Target, a PEGA domain-containing protein from Candidatus Coatesbacteria: MVLILLLSCGGEEMKTLFKKEIDSGIMIEAVAGENTPLDGIVEVCKCGEHHQIITEGYTGASIPLYPGTYDLRIKARGDEIWITEVEVKEGEFTYRKVRFPNAQMLVQLIDGENHLDASVLIYRVDSPDLSVADTWTETVIDLPPGEYFAVVEFVGMRGVIDNINLSEDDRKTYSITVDDLEQVE

Starting design, a 64-residue minibinder: MRFSREMEEQIRRLVERLETMSPEERARRIIEIIRFQARRGGEQSEEIIAVLLEIFEAFARLDQ

Structure prediction before any mutation:
Amino acid sequence: MVLILLLSCGGEEMKTLFKKEIDSGIMIEAVAGENTPLDGIVEVCKCGEHHQIITEGYTGASIPLYPGTYDLRIKARGDEIWITEVEVKEGEFTYRKVRFPNAQMLVQLIDGENHLDASVLIYRVDSPDLSVADTWTETVIDLPPGEYFAVVEFVGMRGVIDNINLSEDDRKTYSITVDDLEQVE
Amino acid sequence: MRFSREMEEQIRRLVERLETMSPEERARRIIEIIRFQARRGGEQSEEIIAVLLEIFEAFARLDQ
């Protein structure tokens, strides 16, 4: 009788043990400025050991972690923020909201009174090998504060807008005319 | 038709952008570029227009 009772209870005990292994962690939300959601990476380190990543996850998703204290590096848009000494308690998911500094800009290509639809590529001055934004004229662009230049392309034509300096919370418009574009080969 | 590397990159990027648009927006954008090129004139503009028409026809087949 005792053996039979032990066998009938075994499944519930195993089920409970597996549930405890998943019941704690973190959830990090990243935003640009006040309210614009950002897709980002959460790198989880032991407290004080920033070169040793235990695990990774995404902003906006639950990241399971055993109870403990962690340092987190949140990466988005080539920017990063550290949150240190984040406590994770048994049975809980610790929530943190991280605000990245943000600015807004918009590019216009003008032909007389007309605003043309053209390709816009934004580059950081200090890292010009890859664009940080690939979008269109007349579209609001969210970027970290910093120094940029823009390349405007309208098939067969190309122009550059230099000296784009964005501070936190800026909302700036930059215009170039078709007459300022150069013909490409 | 032969274009420079820069022009080929512009065309490739244009195609990528057009893929994100509705058929109506795509057509409007292509026509806008063709009108600009027709106003510019010249041999390069004629070659660009020919490519834009090929791109337009390719998307029309995919949209069906």

The target site combined exposed hydrophobic side chains (Trp136, Phe154, Val155, Met157) with acidic ones (Asp111, Asp117, Asp134, Glu153) and the chain's end, Gln183 to Glu185. The binder faced it with three helices. All structures and outcomes were computed rather than measured, with each substitution's effect inferred from a predicted interface. Each trial was compared with the baseline, the best design so far.

## Trial 1: positions 10 and 29

Changing binder Gln10 to Ser and Arg29 to Glu sharply reduced predicted affinity. Gln10 had hydrogen-bonded to the target's Gly156 and Met157 backbone, while Arg29 had engaged Asp117 and Trp136. The variant had no reliable pose. Serine's short reach or glutamate's charge near Asp117 could each have been responsible.

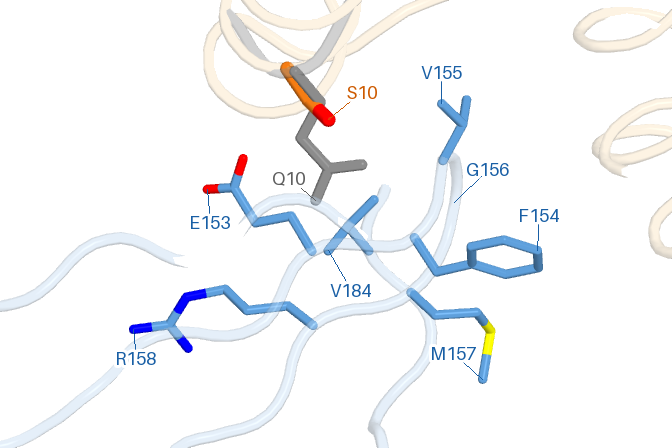
Gln10 to Ser overlaid on the baseline pose near target Glu153, Gly156 and Met157, with the old side chain gray, the new orange and target residues blue. Only one of the repeated predictions is pictured each time, with dashes for its possible hydrogen bonds; the text goes by what most predictions agree on, which may be fewer bonds.

## Trial 2: position 17

Binder Arg17 to Trp greatly lowered predicted affinity. This helix 1 arginine had rested against target Trp136, and the variant could not be placed confidently. A bulky, rigid indole may have fitted poorly there.

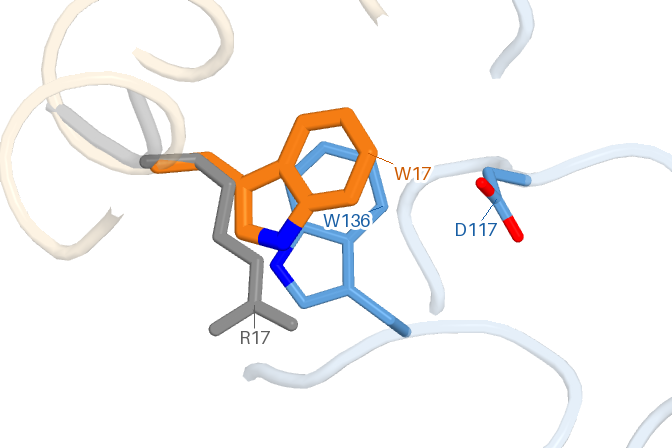
Arg17 to Trp overlaid on the baseline pose beside target Asp117 and Trp136.

## Trial 3: position 32

Modelled binding after binder Glu32 to Gln was about unchanged. The helix 2 glutamate had sat near the like charge of target Asp117, whereas glutamine lay against Leu116. Any repulsion apparently cost little, and the starting design remained the baseline.

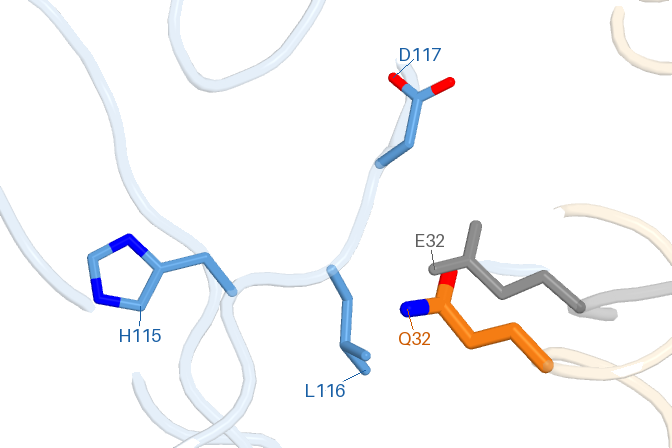
Glu32 to Gln beside target Leu116 and Asp117.

## Trial 4: position 40

Binder Arg40 to Leu was predicted to enhance affinity. In helix 2, leucine kept the packing against target Met157 but gave up arginine's hydrogen bond to Gln183. A nonpolar side chain plausibly suited the methionine better. Elsewhere, binder Arg17 gained a salt bridge to target Asp117. This variant became the baseline.

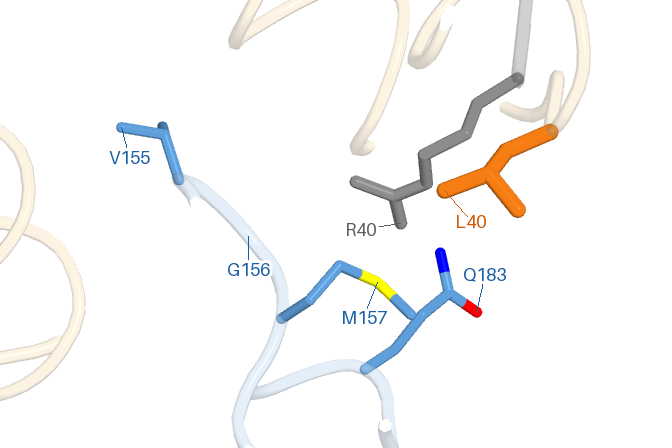
Arg40 to Leu beside target Met157 and Gln183.

## Trial 5: position 13

Binder Arg13 to Gln lowered predicted affinity. From helix 1, arginine had lain against target Leu121 and formed a salt bridge with Asp134. Glutamine only grazed Ser119, Trp136 and Glu153, suggesting that this acidic patch preferred a long, positive side chain.

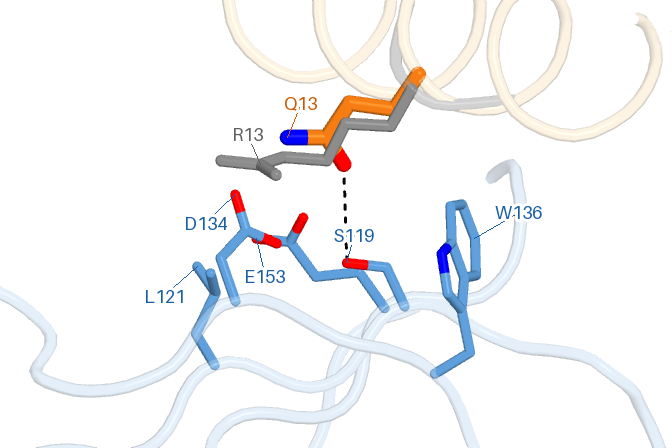
Arg13 to Gln near target Leu121, Asp134 and Glu153.

## Trial 6: position 21

Modelled binding after binder Met21 to Phe was much weaker. Both residues at this loop position scarcely reached target Asp117, so local contacts did not explain the result. The cost may have been indirect, since binder Gln10 lost its packing on target Glu153 and its hydrogen bond to the Met157 backbone.

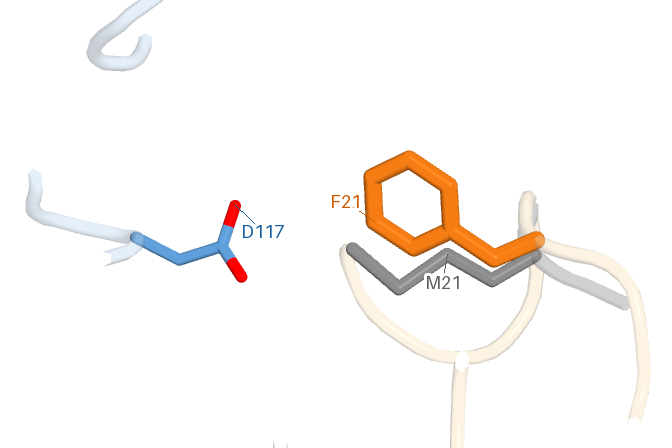
Met21 to Phe near target Asp117, with the baseline binder overlaid on the new pose.

## Trial 7: position 14

Binder Leu14 to Phe came out as affinity-enhancing in the prediction. Both side chains packed from helix 1 against target Val155, and binder Ile33 now regained contact with that valine. The larger ring probably completed a hydrophobic cluster, outweighing the loss of binder Arg13's salt bridge to target Asp134. Phe14 joined Leu40 in the baseline.

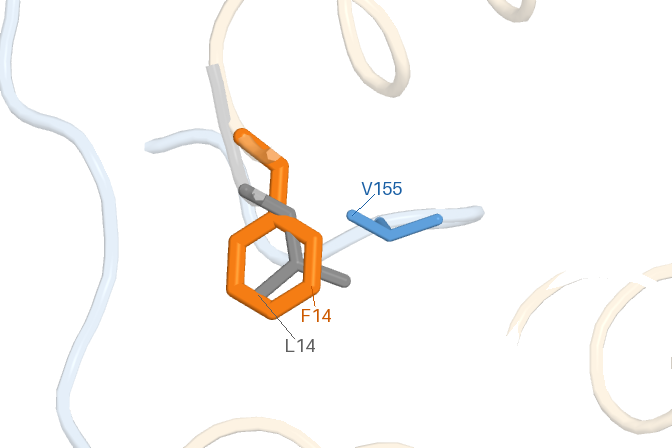
Leu14 to Phe beside target Val155.

## Trial 8: position 17

Binder Arg17 to Gln cut predicted affinity steeply. Glutamine still lay against target Trp136 and added a hydrogen bond to Ser119, so the contacts offered no clear explanation. Arginine's charge or its flat guanidinium group may have suited this spot better than an amide.

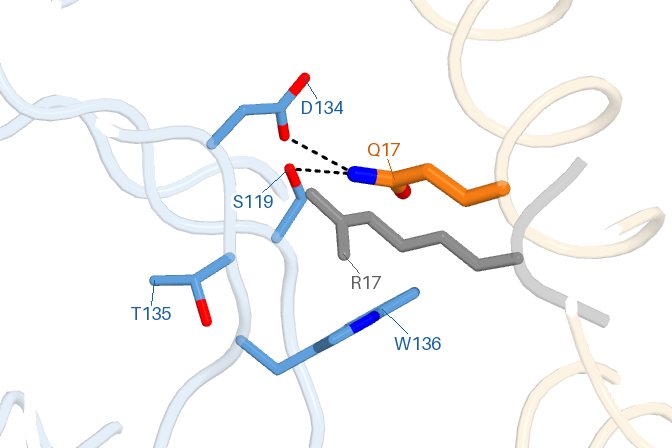
Arg17 to Gln beside target Ser119 and Trp136.

## Trial 9: positions 29 and 44

With binder Arg29 to Leu and Gln44 to His, computed binding fell markedly. In helix 2, Leu29 touched target Asp117 and Trp136 but could not keep the salt bridge to Asp117. In helix 3, His44 lost glutamine's hydrogen bond to the target's Val184 backbone. Either loss could have mattered.

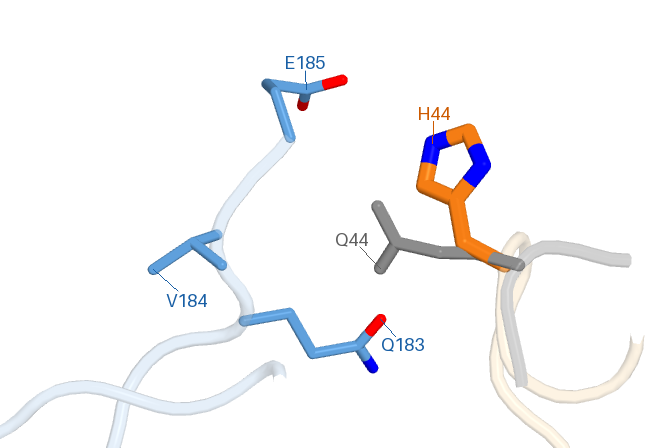
Gln44 to His near target Gln183, Val184 and Glu185.

## Trial 10: positions 7 and 13

Binder Met7 to Ile with Arg13 to Lys was predicted to strengthen affinity. In helix 1, Ile7 kept methionine's packing against target Gly156 and Val184. Lys13 exchanged arginine's salt bridge to Glu153 for one to Asp134, hydrogen-bonded to Ser119 and leaned on Trp136. Its retained charge fitted the reading from trial 5, although neither substitution could be credited alone. Both entered the baseline.

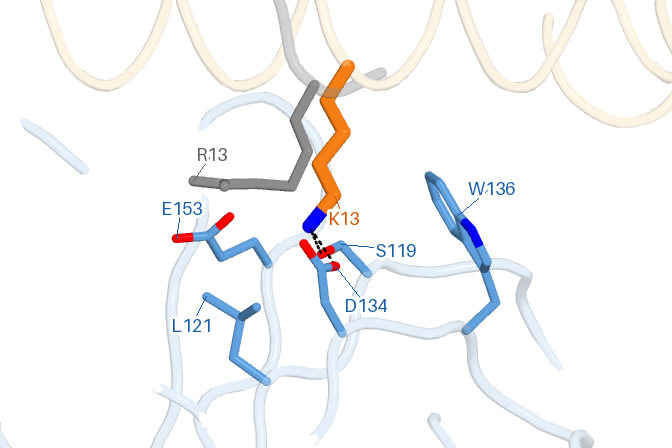
Arg13 to Lys among target Ser119, Asp134, Trp136 and Glu153.

## Trial 11: positions 36 and 48

Binder Phe36 to His with Ile48 to Leu greatly lowered predicted affinity. Phe36, in helix 2, had nestled against target Phe154, Met157 and Val178, while Ile48, in helix 3, had only brushed Val155 and Gly156. The pose shifted, and neither replacement held a steady contact. Polar histidine seemed a poor match for that hydrophobic patch, but its effect was not isolated.

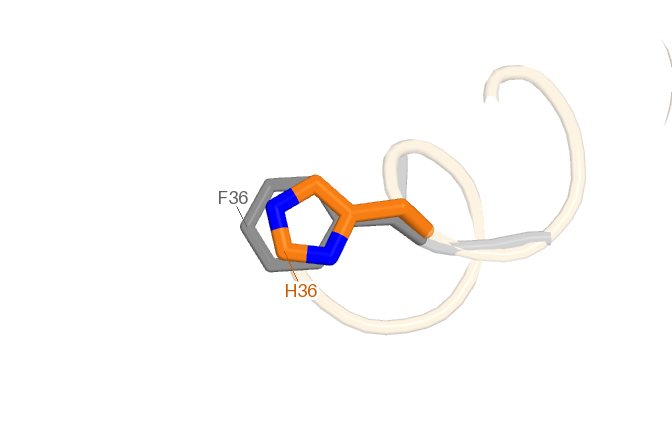
Phe36 to His, with the baseline binder overlaid on the new pose and no target residue near enough to draw.

## Trial 12: positions 7 and 10

Modelled binding after binder Ile7 to Met and Gln10 to Asp was far weaker. No dependable pose emerged. Met7 had been accommodated in earlier baselines, which made Asp10 the likelier cause. Aspartate was shorter, could not donate hydrogen bonds to the target backbone, and would have brought negative charge near Glu153.

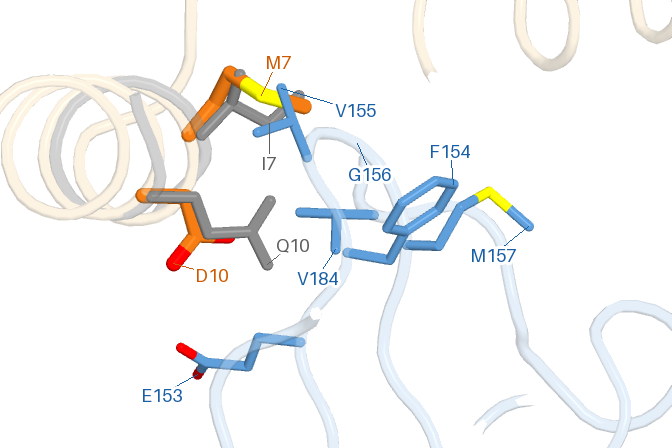
Gln10 to Asp and Ile7 to Met overlaid on the baseline pose near target Glu153, Gly156, Met157 and Val184.

## Trial 13: positions 39 and 44

Binder Arg39 to Lys with Gln44 to Tyr was strongly affinity-reducing in the prediction. In helix 2, Lys39 failed to keep arginine's salt bridge to target Asp111, perhaps for lack of reach. Tyr44, like His44 before it, lost the hydrogen bond to the Val184 backbone. The two effects could not be separated.

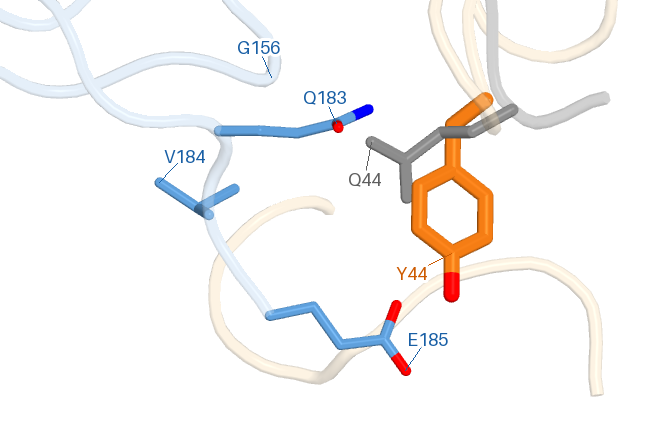
Gln44 to Tyr near target Gln183, Val184 and Glu185.

## Trial 14: position 36

Binder Phe36 to Arg sharply lowered predicted affinity. It replaced the ring that had contacted target Phe154, Met157 and Val178, and left the pose uncertain. Together with the histidine variant, this suggested that the patch needed a hydrophobic partner.

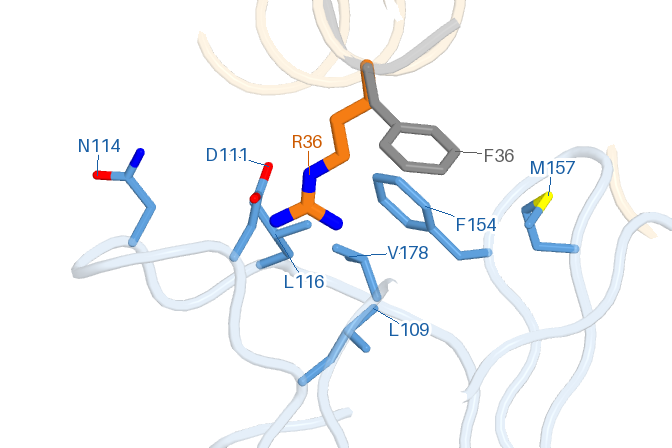
Phe36 to Arg overlaid on the baseline pose among target Phe154, Met157 and Val178.

## Trial 15: positions 6 and 17

With binder Glu6 to Gln and Arg17 to His, computed binding stayed about the same. In helix 1, Gln6 still touched target Val184, shedding both a salt bridge to Arg158 and a like-charge approach to Glu153. His17 replaced the Asp117 salt bridge with hydrogen bonds to Asp117 and Trp136, and still packed on Trp136. Gains and losses may have offset each other, and the baseline was kept.

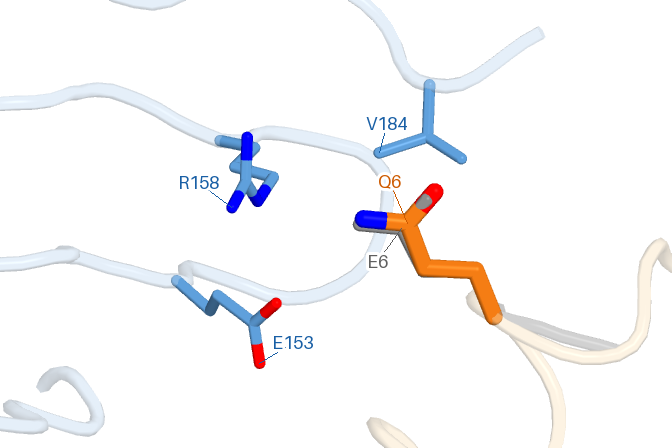
Glu6 to Gln near target Glu153, Arg158 and Val184.

## Trial 16: positions 14 and 32

Binder Phe14 to Pro with Glu32 to Ala was predicted to weaken affinity severely. Phe14 had covered target Val155 and Glu32 had touched Leu116, but the variant found no trustworthy pose. Proline probably disrupted helix 1 as well as removing the ring, though a contribution from Ala32 could not be excluded.

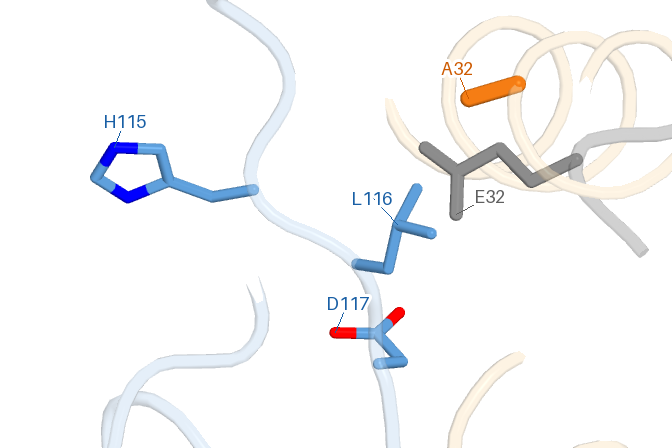
Glu32 to Ala near target Leu116 and Asp117.

## Trial 17: position 48

Binder Ile48 to Thr greatly lowered predicted affinity. Isoleucine had made only marginal contact with target Val155 and Gly156, too little to explain why the variant lacked a credible pose. It may instead have supported the binder's own helix packing.

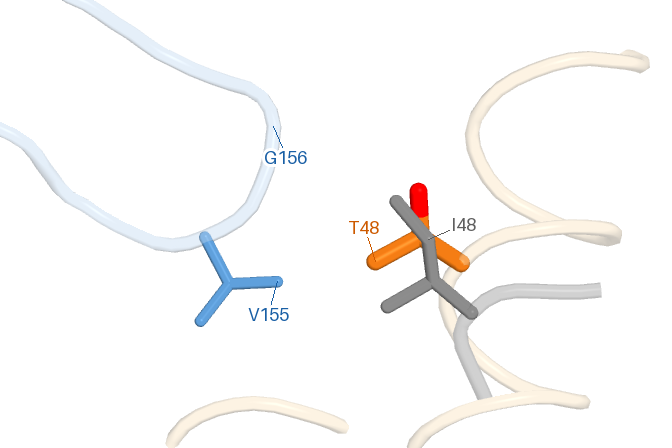
Ile48 to Thr near target Val155 and Gly156.

## Trial 18: positions 4 and 32

Modelled binding after binder Ser4 to Arg and Glu32 to Lys was much reduced. Arg4, in the opening loop, gained a hydrogen bond to the target's Glu185 backbone, and Lys32 touched Asn114 as well as Leu116. Binder Ile33 lost contact with target Val155, but Ile48 gained it, so the contacts left the drop unexplained.

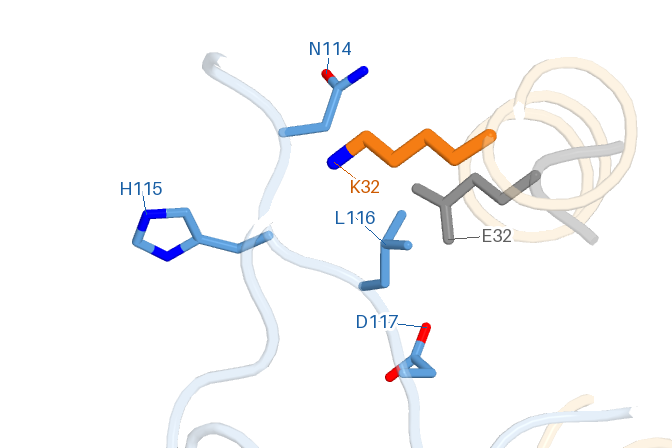
Glu32 to Lys near target Asn114, Leu116 and Asp117.

## The design and its target

The best design came from trial 10 and carried Met7 to Ile, Arg13 to Lys, Leu14 to Phe and Arg40 to Leu. Its interface was confidently modelled, and its predicted binding was far better than the starting design's.

Final sequence: MRFSREIEEQIRKFVERLETMSPEERARRIIEIIRFQARLGGEQSEEIIAVLLEIFEAFARLDQ

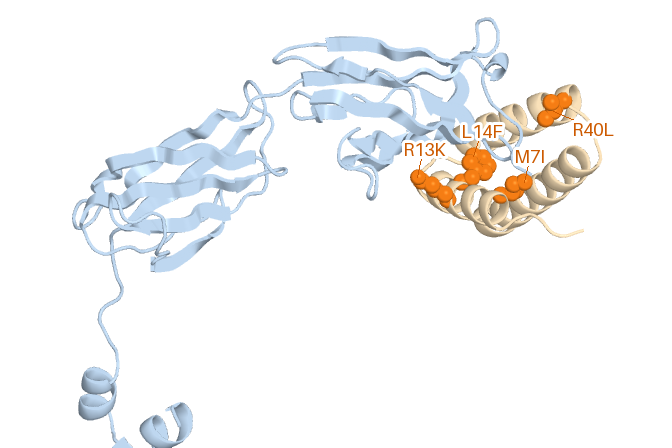
The final complex, with the target pale blue, the binder pale orange and side chains that differ from the start as orange spheres.

The predictions favored a hydrophobic center, with binder Phe14 and Ile33 on target Val155, and Phe36 on Phe154, Met157 and Val178. Nonpolar Ile7 lay against target Gly156 and Val184, and Leu40, preferred over arginine, finished against Gln183.

Around that center, they favored binder glutamines at 10, 37 and 44 that hydrogen-bonded to the target backbone, and positive side chains facing target aspartates: Lys13 at Asp134, Arg17 and Arg29 at Asp117, and Arg39 at Asp111. Support for positions 10, 29, 39 and 44 came only from paired substitutions, and positions 33 and 37 went untested. Histidine at 17 was tolerated alongside Gln6, as was glutamine at 32.

The predictions argued against polar or charged residues at 36, glutamine at 13 or 17, tryptophan at 17 and, less directly, short side chains at 10 or proline in helix 1. They also favored keeping binder Met21 and Ile48, where substitutions were costly despite little direct contact with the target.